# Interface mutations in a minibinder designed against a DUF371 domain-containing protein

The starting design is a 70-residue, three-helix minibinder modelled against a DUF371 domain-containing protein from the TACK group. The target sequence may represent a single domain.

Target: MIVYEEVEAHGHPNIQAKHRTTIEITKDEEVTLRGDCIIGVKANKSVYDLSDSFKNSLKTDYSILVIVLETNNYREIILAQGSCNLVLGDNRRIIIRKSNYIEPATIGIKANKAAHDLDRKLVKELKDPGTILKIKLYVINSLELDKLVEFYT

Starting design: EEEEEEEKEKERMRKFKKMFNEFLKKNNLHKYFSDEATSLIVRYIYVHDTDDDDDDDDEVVKTFEKLVQQ

Predicted structure:
Amino acid sequence: MIVYEEVEAHGHPNIQAKHRTTIEITKDEEVTLRGDCIIGVKANKSVYDLSDSFKNSLKTDYSILVIVLETNNYREIILAQGSCNLVLGDNRRIIIRKSNYIEPATIGIKANKAAHDLDRKLVKELKDPGTILKIKLYVINSLELDKLVEFYT
Amino acid sequence: EEEEEEEKEKERMRKFKKMFNEFLKKNNLHKYFSDEATSLIVRYIYVHDTDDDDDDDDEVVKTFEKLVQQ
Repeated sequence: MIVYEEVEAHGHPNIQAKHRTTIEITKDEEVTLRGDCIIGVKANKSVYDLSDSFKNSLKTDYSILVIVLETNNYREIILAQGSCNLVLGDNRRIIIRKSNYIEPATIGIKANKAAHDLDRKLVKELKDPGTILKIKLYVINSLELDKLVEFYT
Repeated sequence: EEEEEEEKEKERMRKFKKMFNEFLKKNNLHKYFSDEATSLIVRYIYVHDTDDDDDDDDEVVKTFEKLVQQ
């Protein structure tokens, strides 16, 4: 079973996308140079705004989160895991992490990419406030995955 | 040109599938996904992401949903 969410955010001149372990999308309109994990601002959704179906699917171990980032000319695909320990309560942000650290904005852990791993050409487009960043989120969580773990463990 | 674009799409799907398999292996999940299931997952996401109205793509989505629910 795959559950889908879409988030839309915008570029900003101060987006650097240099953080080595974290990606953040925020409803906030401003970015300082210290916000080097932020890749999109003025988001139309935070974690709080995601559907219950999506959140419930993420709150299982072995769930896989596929994140597709799309600008005018570039696309990036990021993979992460959900967790039964996710909080999913933040009302301003969405965060993906390479580590397993969880805070209320975290929707994915053990990610294969963070902000610094993104294509620099995509990041360059994100420095333009007129750029729309489309964030497509797919959660893969099924009874088949849980059954396979139980059967072969 | 249409054939060339179609071949580029297939190459993008192969690259995504490779990345997906590497992620599974790194996180010790690779044994829980058959190659067929992985291919359907990749095709499902790619079809959904491109917003293509092809009828063959609808059949891929239906096949994937059946496989996942087994």

All structures and binding outcomes here are computed predictions, not measurements.

The binder lies across a largely hydrophobic surface formed by the target's strands. In helix 1, F16, M19, F20 and F23 cover a patch that includes target I64, V66, I77 and L79. The following loop sets L29 and F33 around target I64. Helix 2 places I41, Y44, I45 and H48 over target I2, Y4, V66, Y138 and I140, with D49 beside target E70, R75 and K136. In helix 3, F64 and V68 reach target I2 and M1. Each round mutates the best design so far, called the reference, and is judged against it.

Round 1. In simulations of the complex, the D49S variant is predicted to bind far more favorably than the reference. In helix 2, D49 forms salt bridges with target R75 and K136 but also lies near the negative charge of E70. Serine keeps the backbone hydrogen bond to target K136, adds one to Y138 and fits against V68 and Y138, while binder T50 comes to rest on target R75. Relief of repulsion and a closer fit probably outweigh the lost salt bridges. D49S is carried forward.

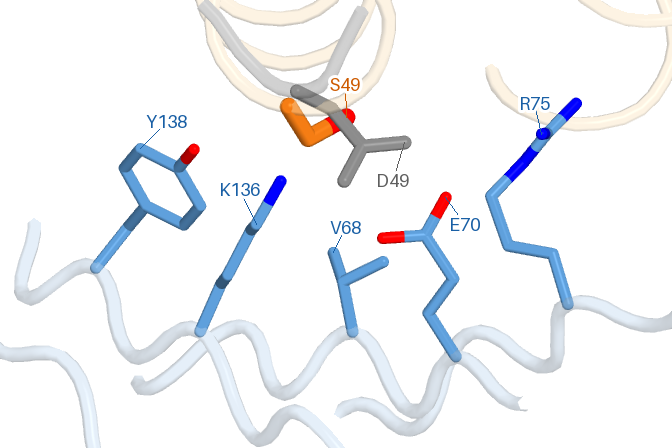
D49S beside target V68, E70, R75, K136 and Y138, with the old side chain in gray, the new one in orange and target residues in blue. The close-ups each come from a single predicted structure, whose polar contacts are dashed; some don't hold up in repeat predictions, and the text doesn't count them.

Round 2. The predicted effect of F33Y on binding is positive. Either ring at this loop position lies against target I64, I140 and S142, but tyrosine also hydrogen bonds to the target backbone at Y62, I140 and S142. The hydroxyl appears to add polar anchoring without sacrificing ring packing, although binder N27 loses its hold on target Q81. F33Y joins the reference.

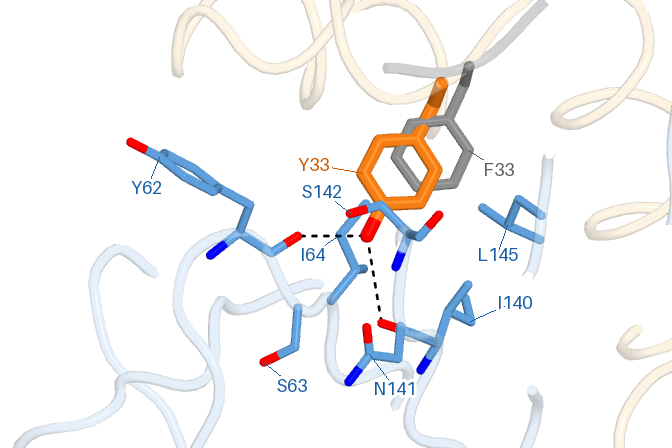
F33Y with target Y62, I64, I140, S142 and their neighbors.

Round 3. F23V/H48V/T63Y/Q70D is expected to render the binder far less potent at binding the target. In the reference, F23 of helix 1 covers target I64, L79, A80 and Q81, and H48 of helix 2 meets target Y4 and hydrogen bonds to Y138. Binder T63 touches target Y152, while Q70 has no lasting partner. The variant cannot be placed reliably, so its contacts are unknown. Replacing two interface rings with valine is a plausible cause, but no mutation is isolated. None is kept.

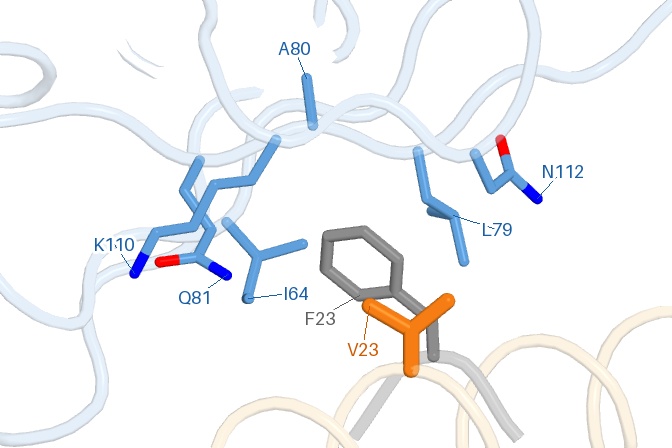
F23V with target I64, L79, A80 and Q81.

Round 4. The Y33K/I41L/I45V/F64L variant is computed to bind far less favorably than the reference. Lysine at loop position 33 retains neither the tyrosine's packing nor its hydrogen bonds. In helix 2, L41 adds target I2 to its contacts, but the shorter V45 loses target V66 and I140, keeping only Y138. In helix 3, L64 no longer reaches target I2. The losses probably act together, and the set is discarded.

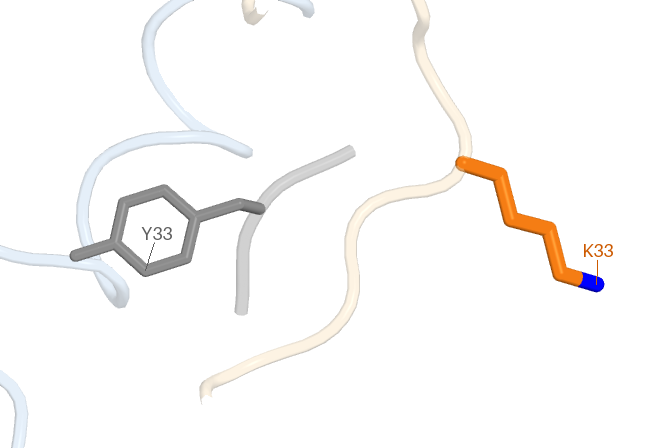
Y33K, with the earlier binder superimposed on the new pose and no target residue near enough to draw.

Round 5. The computed effect of Y32F on binding is about neutral. This loop residue rests on target Y62 with or without its hydroxyl, suggesting that the ring supplies the useful contact. Binder T50 separates from target R75 at no evident cost. The reference keeps Y32.

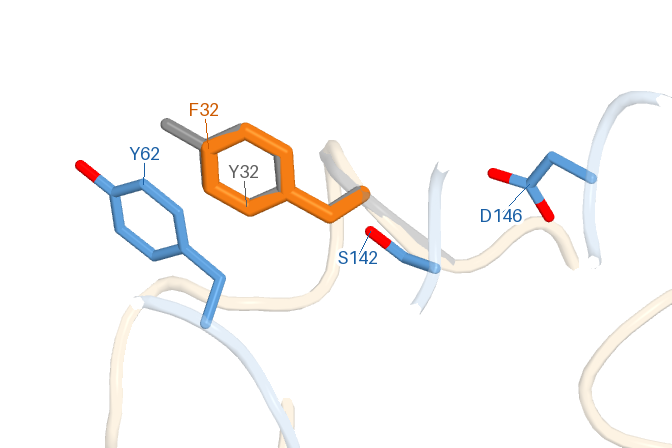
Y32F with target Y62, S142 and D146.

Round 6. L67F is predicted to leave the binder about as potent as the reference. In helix 3, leucine contacts L148 and Y152 in the target's C-terminal helical region, whereas phenylalanine contacts L148 and F151. Trading one aromatic partner for another seems to bring no net benefit, and the mutation is not adopted in this round.

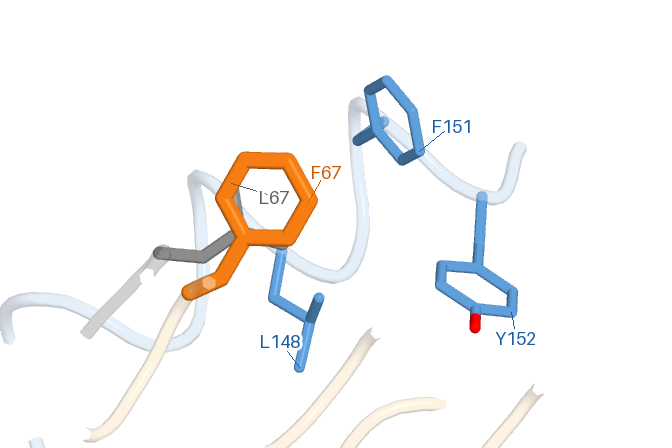
L67F with target L148, F151 and Y152.

Round 7. In the modelled complex, L24M/Y33F/F64Y/Q70I is predicted to bind much less favorably than the reference. Beforehand, L24 of helix 1 grazes target I64, F64 of helix 3 lies on target I2, and the terminal Q70 makes no consistent contact. Y33F removes the hydroxyl that bonds to the target backbone, undoing round 2, and probably contributes. With no dependable placement for the variant, the share of the other mutations is unknown. The reference stands.

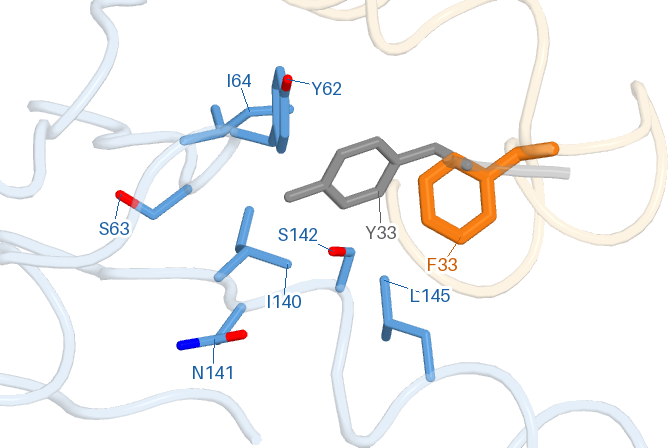
Y33F, superimposed on the reference pose, with target Y62, I64, I140 and S142.

Round 8. The effect of E36K on binding is predicted to be roughly neutral. Glutamate at this helix 2 position only brushes target V149, while lysine lies against it, presumably through its aliphatic stem. Tolerance of a charge reversal suggests that charge matters little here. E36 stays.

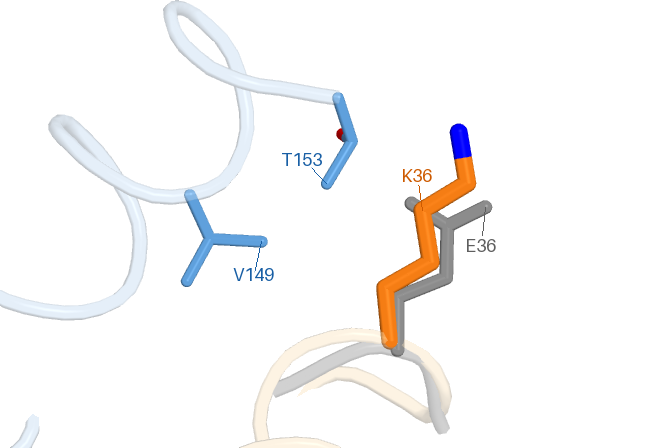
E36K with target V149 and T153.

Round 9. F23I/L24Y/N27A/Y32F is expected to make the binder much less potent than the reference. The helix 1 mutations remove the ring covering target I64, L79, A80 and Q81, add bulk beside I64, and shorten a side chain that skims target Q81 and K110. No reliable binding arrangement emerges. Since Y32F, next to target Y62, is tolerated alone, suspicion falls on helix 1. The set is dropped.

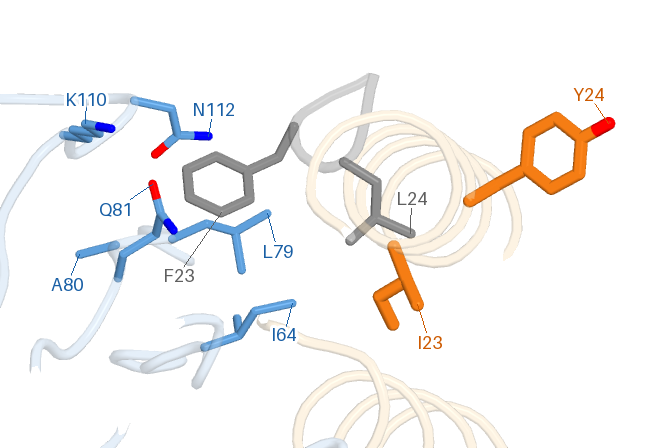
F23I/L24Y, superimposed on the reference pose, with target I64, L79, A80 and Q81.

Round 10. From simulations, the F64V variant is expected to bind about as favorably as the reference. The smaller side chain in helix 3 gives up target I2 and meets target L148 instead. One hydrophobic contact apparently compensates for the other, so a ring seems optional here. F64 is retained.

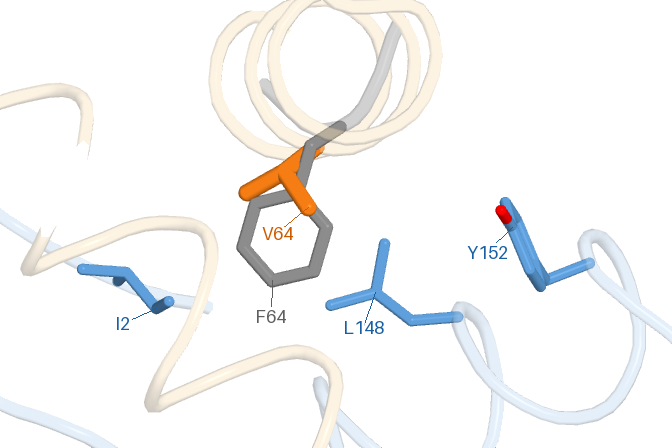
F64V with target I2, L148 and Y152.

Round 11. The predicted effect of F23I on binding is strongly negative. Phenylalanine spans target I64, L79, A80 and Q81, and with isoleucine the binder has no well-defined position on the target. Hydrophobicity alone therefore seems insufficient, probably because a β-branched side chain lacks the ring's reach and flat face. This mutation could by itself account for round 9, and it casts suspicion on F23V in round 3. F23 remains.

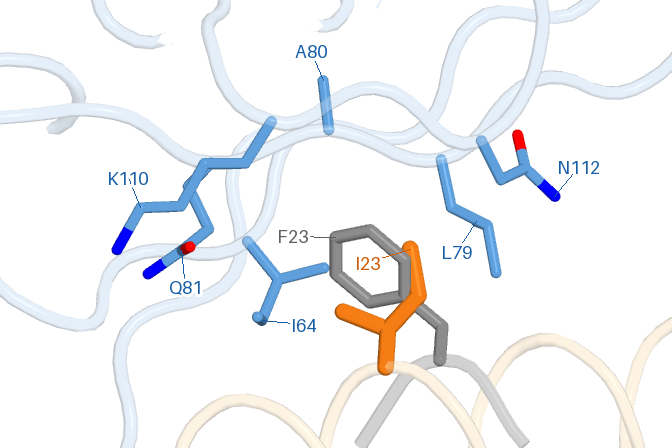
F23I with target I64, L79, A80 and Q81.

Round 12. F16V/L40I/I45Q/V68A is predicted to render the binder far less potent. In helix 1, V16 keeps target I77 but loses V66. In helix 2, Q45 loses target I140 and brings a polar amide against V66 and Y138, while I40 gains packing with target L148 and Y152. In helix 3, A68 still touches target M1. Binder N27 gains a hydrogen bond to the backbone of target K110, but S49 disengages from target Y138 and L67 from target Y152. Poorer hydrophobic coverage of the strands is a likely cause. The reference is unchanged.

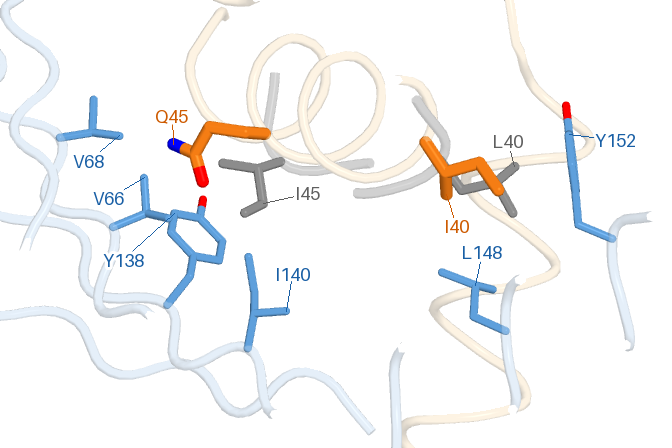
L40I/I45Q with target V66, Y138, I140, L148 and Y152.

Round 13. In the simulated complex, F20V/T38V/V60F/L67F is predicted to bind more favorably than the reference. In helix 3, F60 reaches target Y152 where valine had no stable contact, and F67 exchanges target Y152 for K147 and F151 while keeping L148. Helix 2 residues E36, A37 and L40 gain contact with target V149, L145 and L148, respectively, though position 38 stays off the interface. In helix 1, V20 keeps target L79 but loses I64 and I140, and binder L29 and T50 lose target I64 and R75. Broader coverage of the target's helical region may outweigh these losses. No single mutation can be credited, and L67F alone is neutral in round 6. All four are carried forward.

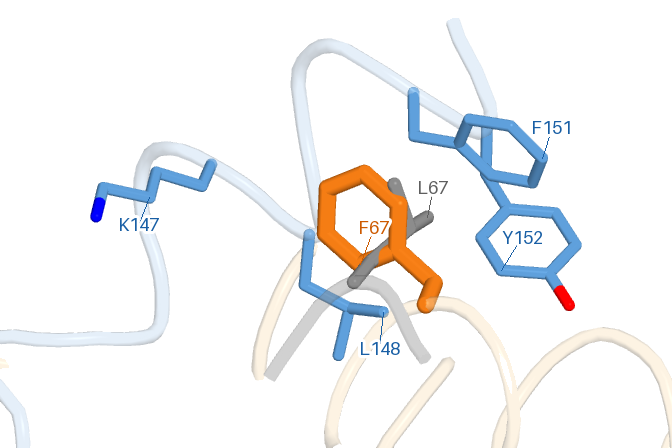
L67F with target K147, L148, F151 and Y152.

Round 14. The modelled effect of Y44F on binding is negative. Tyrosine at this helix 2 position touches target I2 and Y138, whereas phenylalanine keeps only Y138. Binder F16, V20 and I45 also lose target V66, L79 and Y138, respectively, although N27, L40 and I45 find new partners in target K110, L145 and I77. The binder may be shifting on the strands, but the hydroxyl has no identified hydrogen bond to the target, so the contacts do not show why. Y44 is kept.

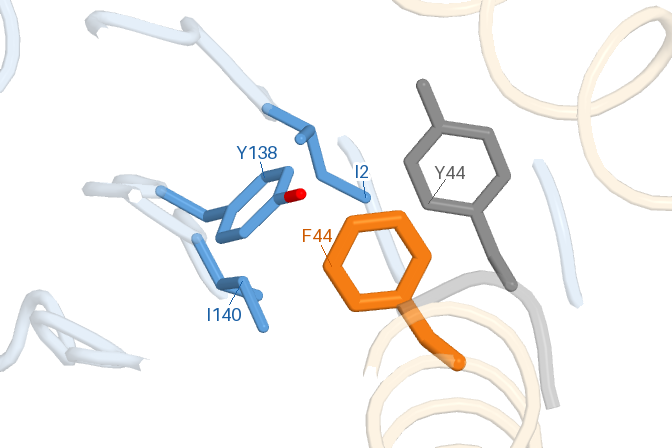
Y44F with target I2, Y138 and I140.

Round 15. F23Y is expected to leave binding potency about the same. The ring stays on target L79 and A80, leaves I64 and reaches Q81 and N112, with new hydrogen bonds to Q81 and the K110 backbone. Binder N27 also bonds to target Q81, and Y33 touches target N141. These gains may merely repay the lost hydrophobic contact and the cost of removing water from the hydroxyl. The result supports a need for a ring here, and the reference keeps F23.

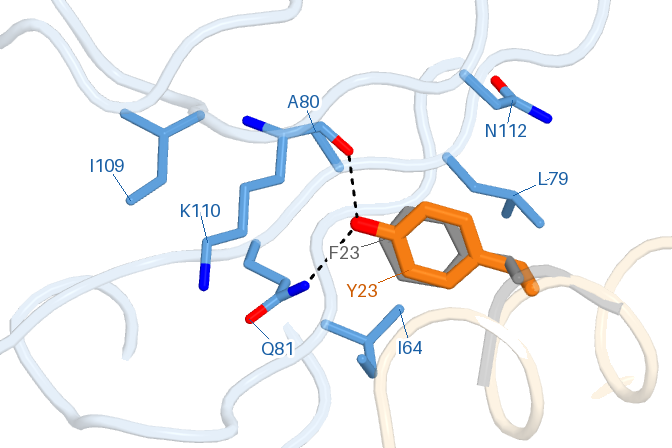
F23Y with target I64, L79, A80, Q81, K110 and N112.

Round 16. In simulations, F16L/L29Y/S49D/F67M is predicted to bind less favorably than the reference. L16 loses target V66, while M67 preserves the phenylalanine's contacts. In the loop, Y29 adds target I64 and a hydrogen bond to the Y62 backbone, and nearby N27 bonds to target Q81. D49 regains salt bridges with target R75 and K136, but gives up packing on V68 and Y138 and again approaches E70. Round 1 makes this reversal a likely contributor, though it is not isolated here. The set is rejected.

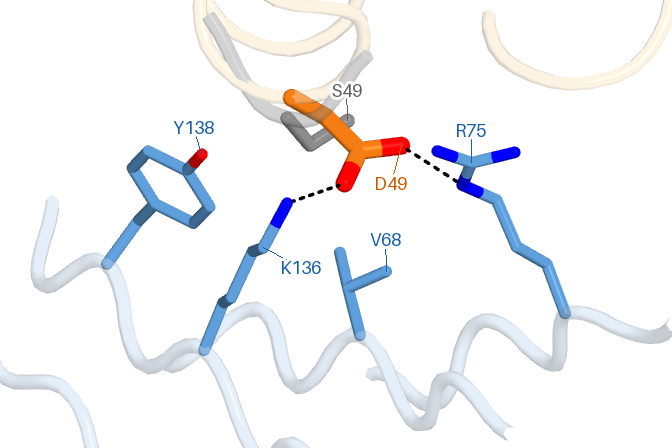
S49D with target V68, R75, K136 and Y138.

The best design overall comes from round 13. It carries F20V/F33Y/T38V/D49S/V60F/L67F, has a confidently modelled interface and is predicted to bind far better than the starting design.

Final design: EEEEEEEKEKERMRKFKKMVNEFLKKNNLHKYYSDEAVSLIVRYIYVHSTDDDDDDDDEFVKTFEKFVQQ

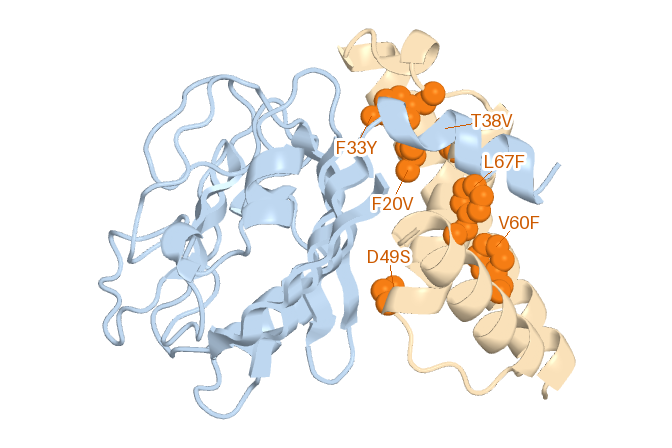
The final complex, with the target in pale blue, the binder in pale orange and side chains that differ from the start as orange spheres.

The predictions favor a binder that covers the target's hydrophobic strands and makes hydrogen bonds at the margins of that patch. Single mutations give the clearest guidance. Binder position 23 calls for an aromatic ring, phenylalanine or tyrosine, over target L79 and A80. Tyrosine is preferred to phenylalanine at 33, where it bonds to the backbone of target Y62, and at 44, beside target I2 and Y138. At 49, a small, neutral serine suits the mixed charges of target E70, R75 and K136 far better than aspartate.

Combined mutations more tentatively favor keeping binder F16 and I45 over target V66, and placing large hydrophobic residues at 60 and 67 against the target's helical region. Binder positions 32, 36 and 64 tolerate the single changes tried. The predictions argue against β-branched residues at 23, aspartate at 49, loss of the hydroxyl at 33 or 44 and, less certainly, shorter or polar side chains at 45.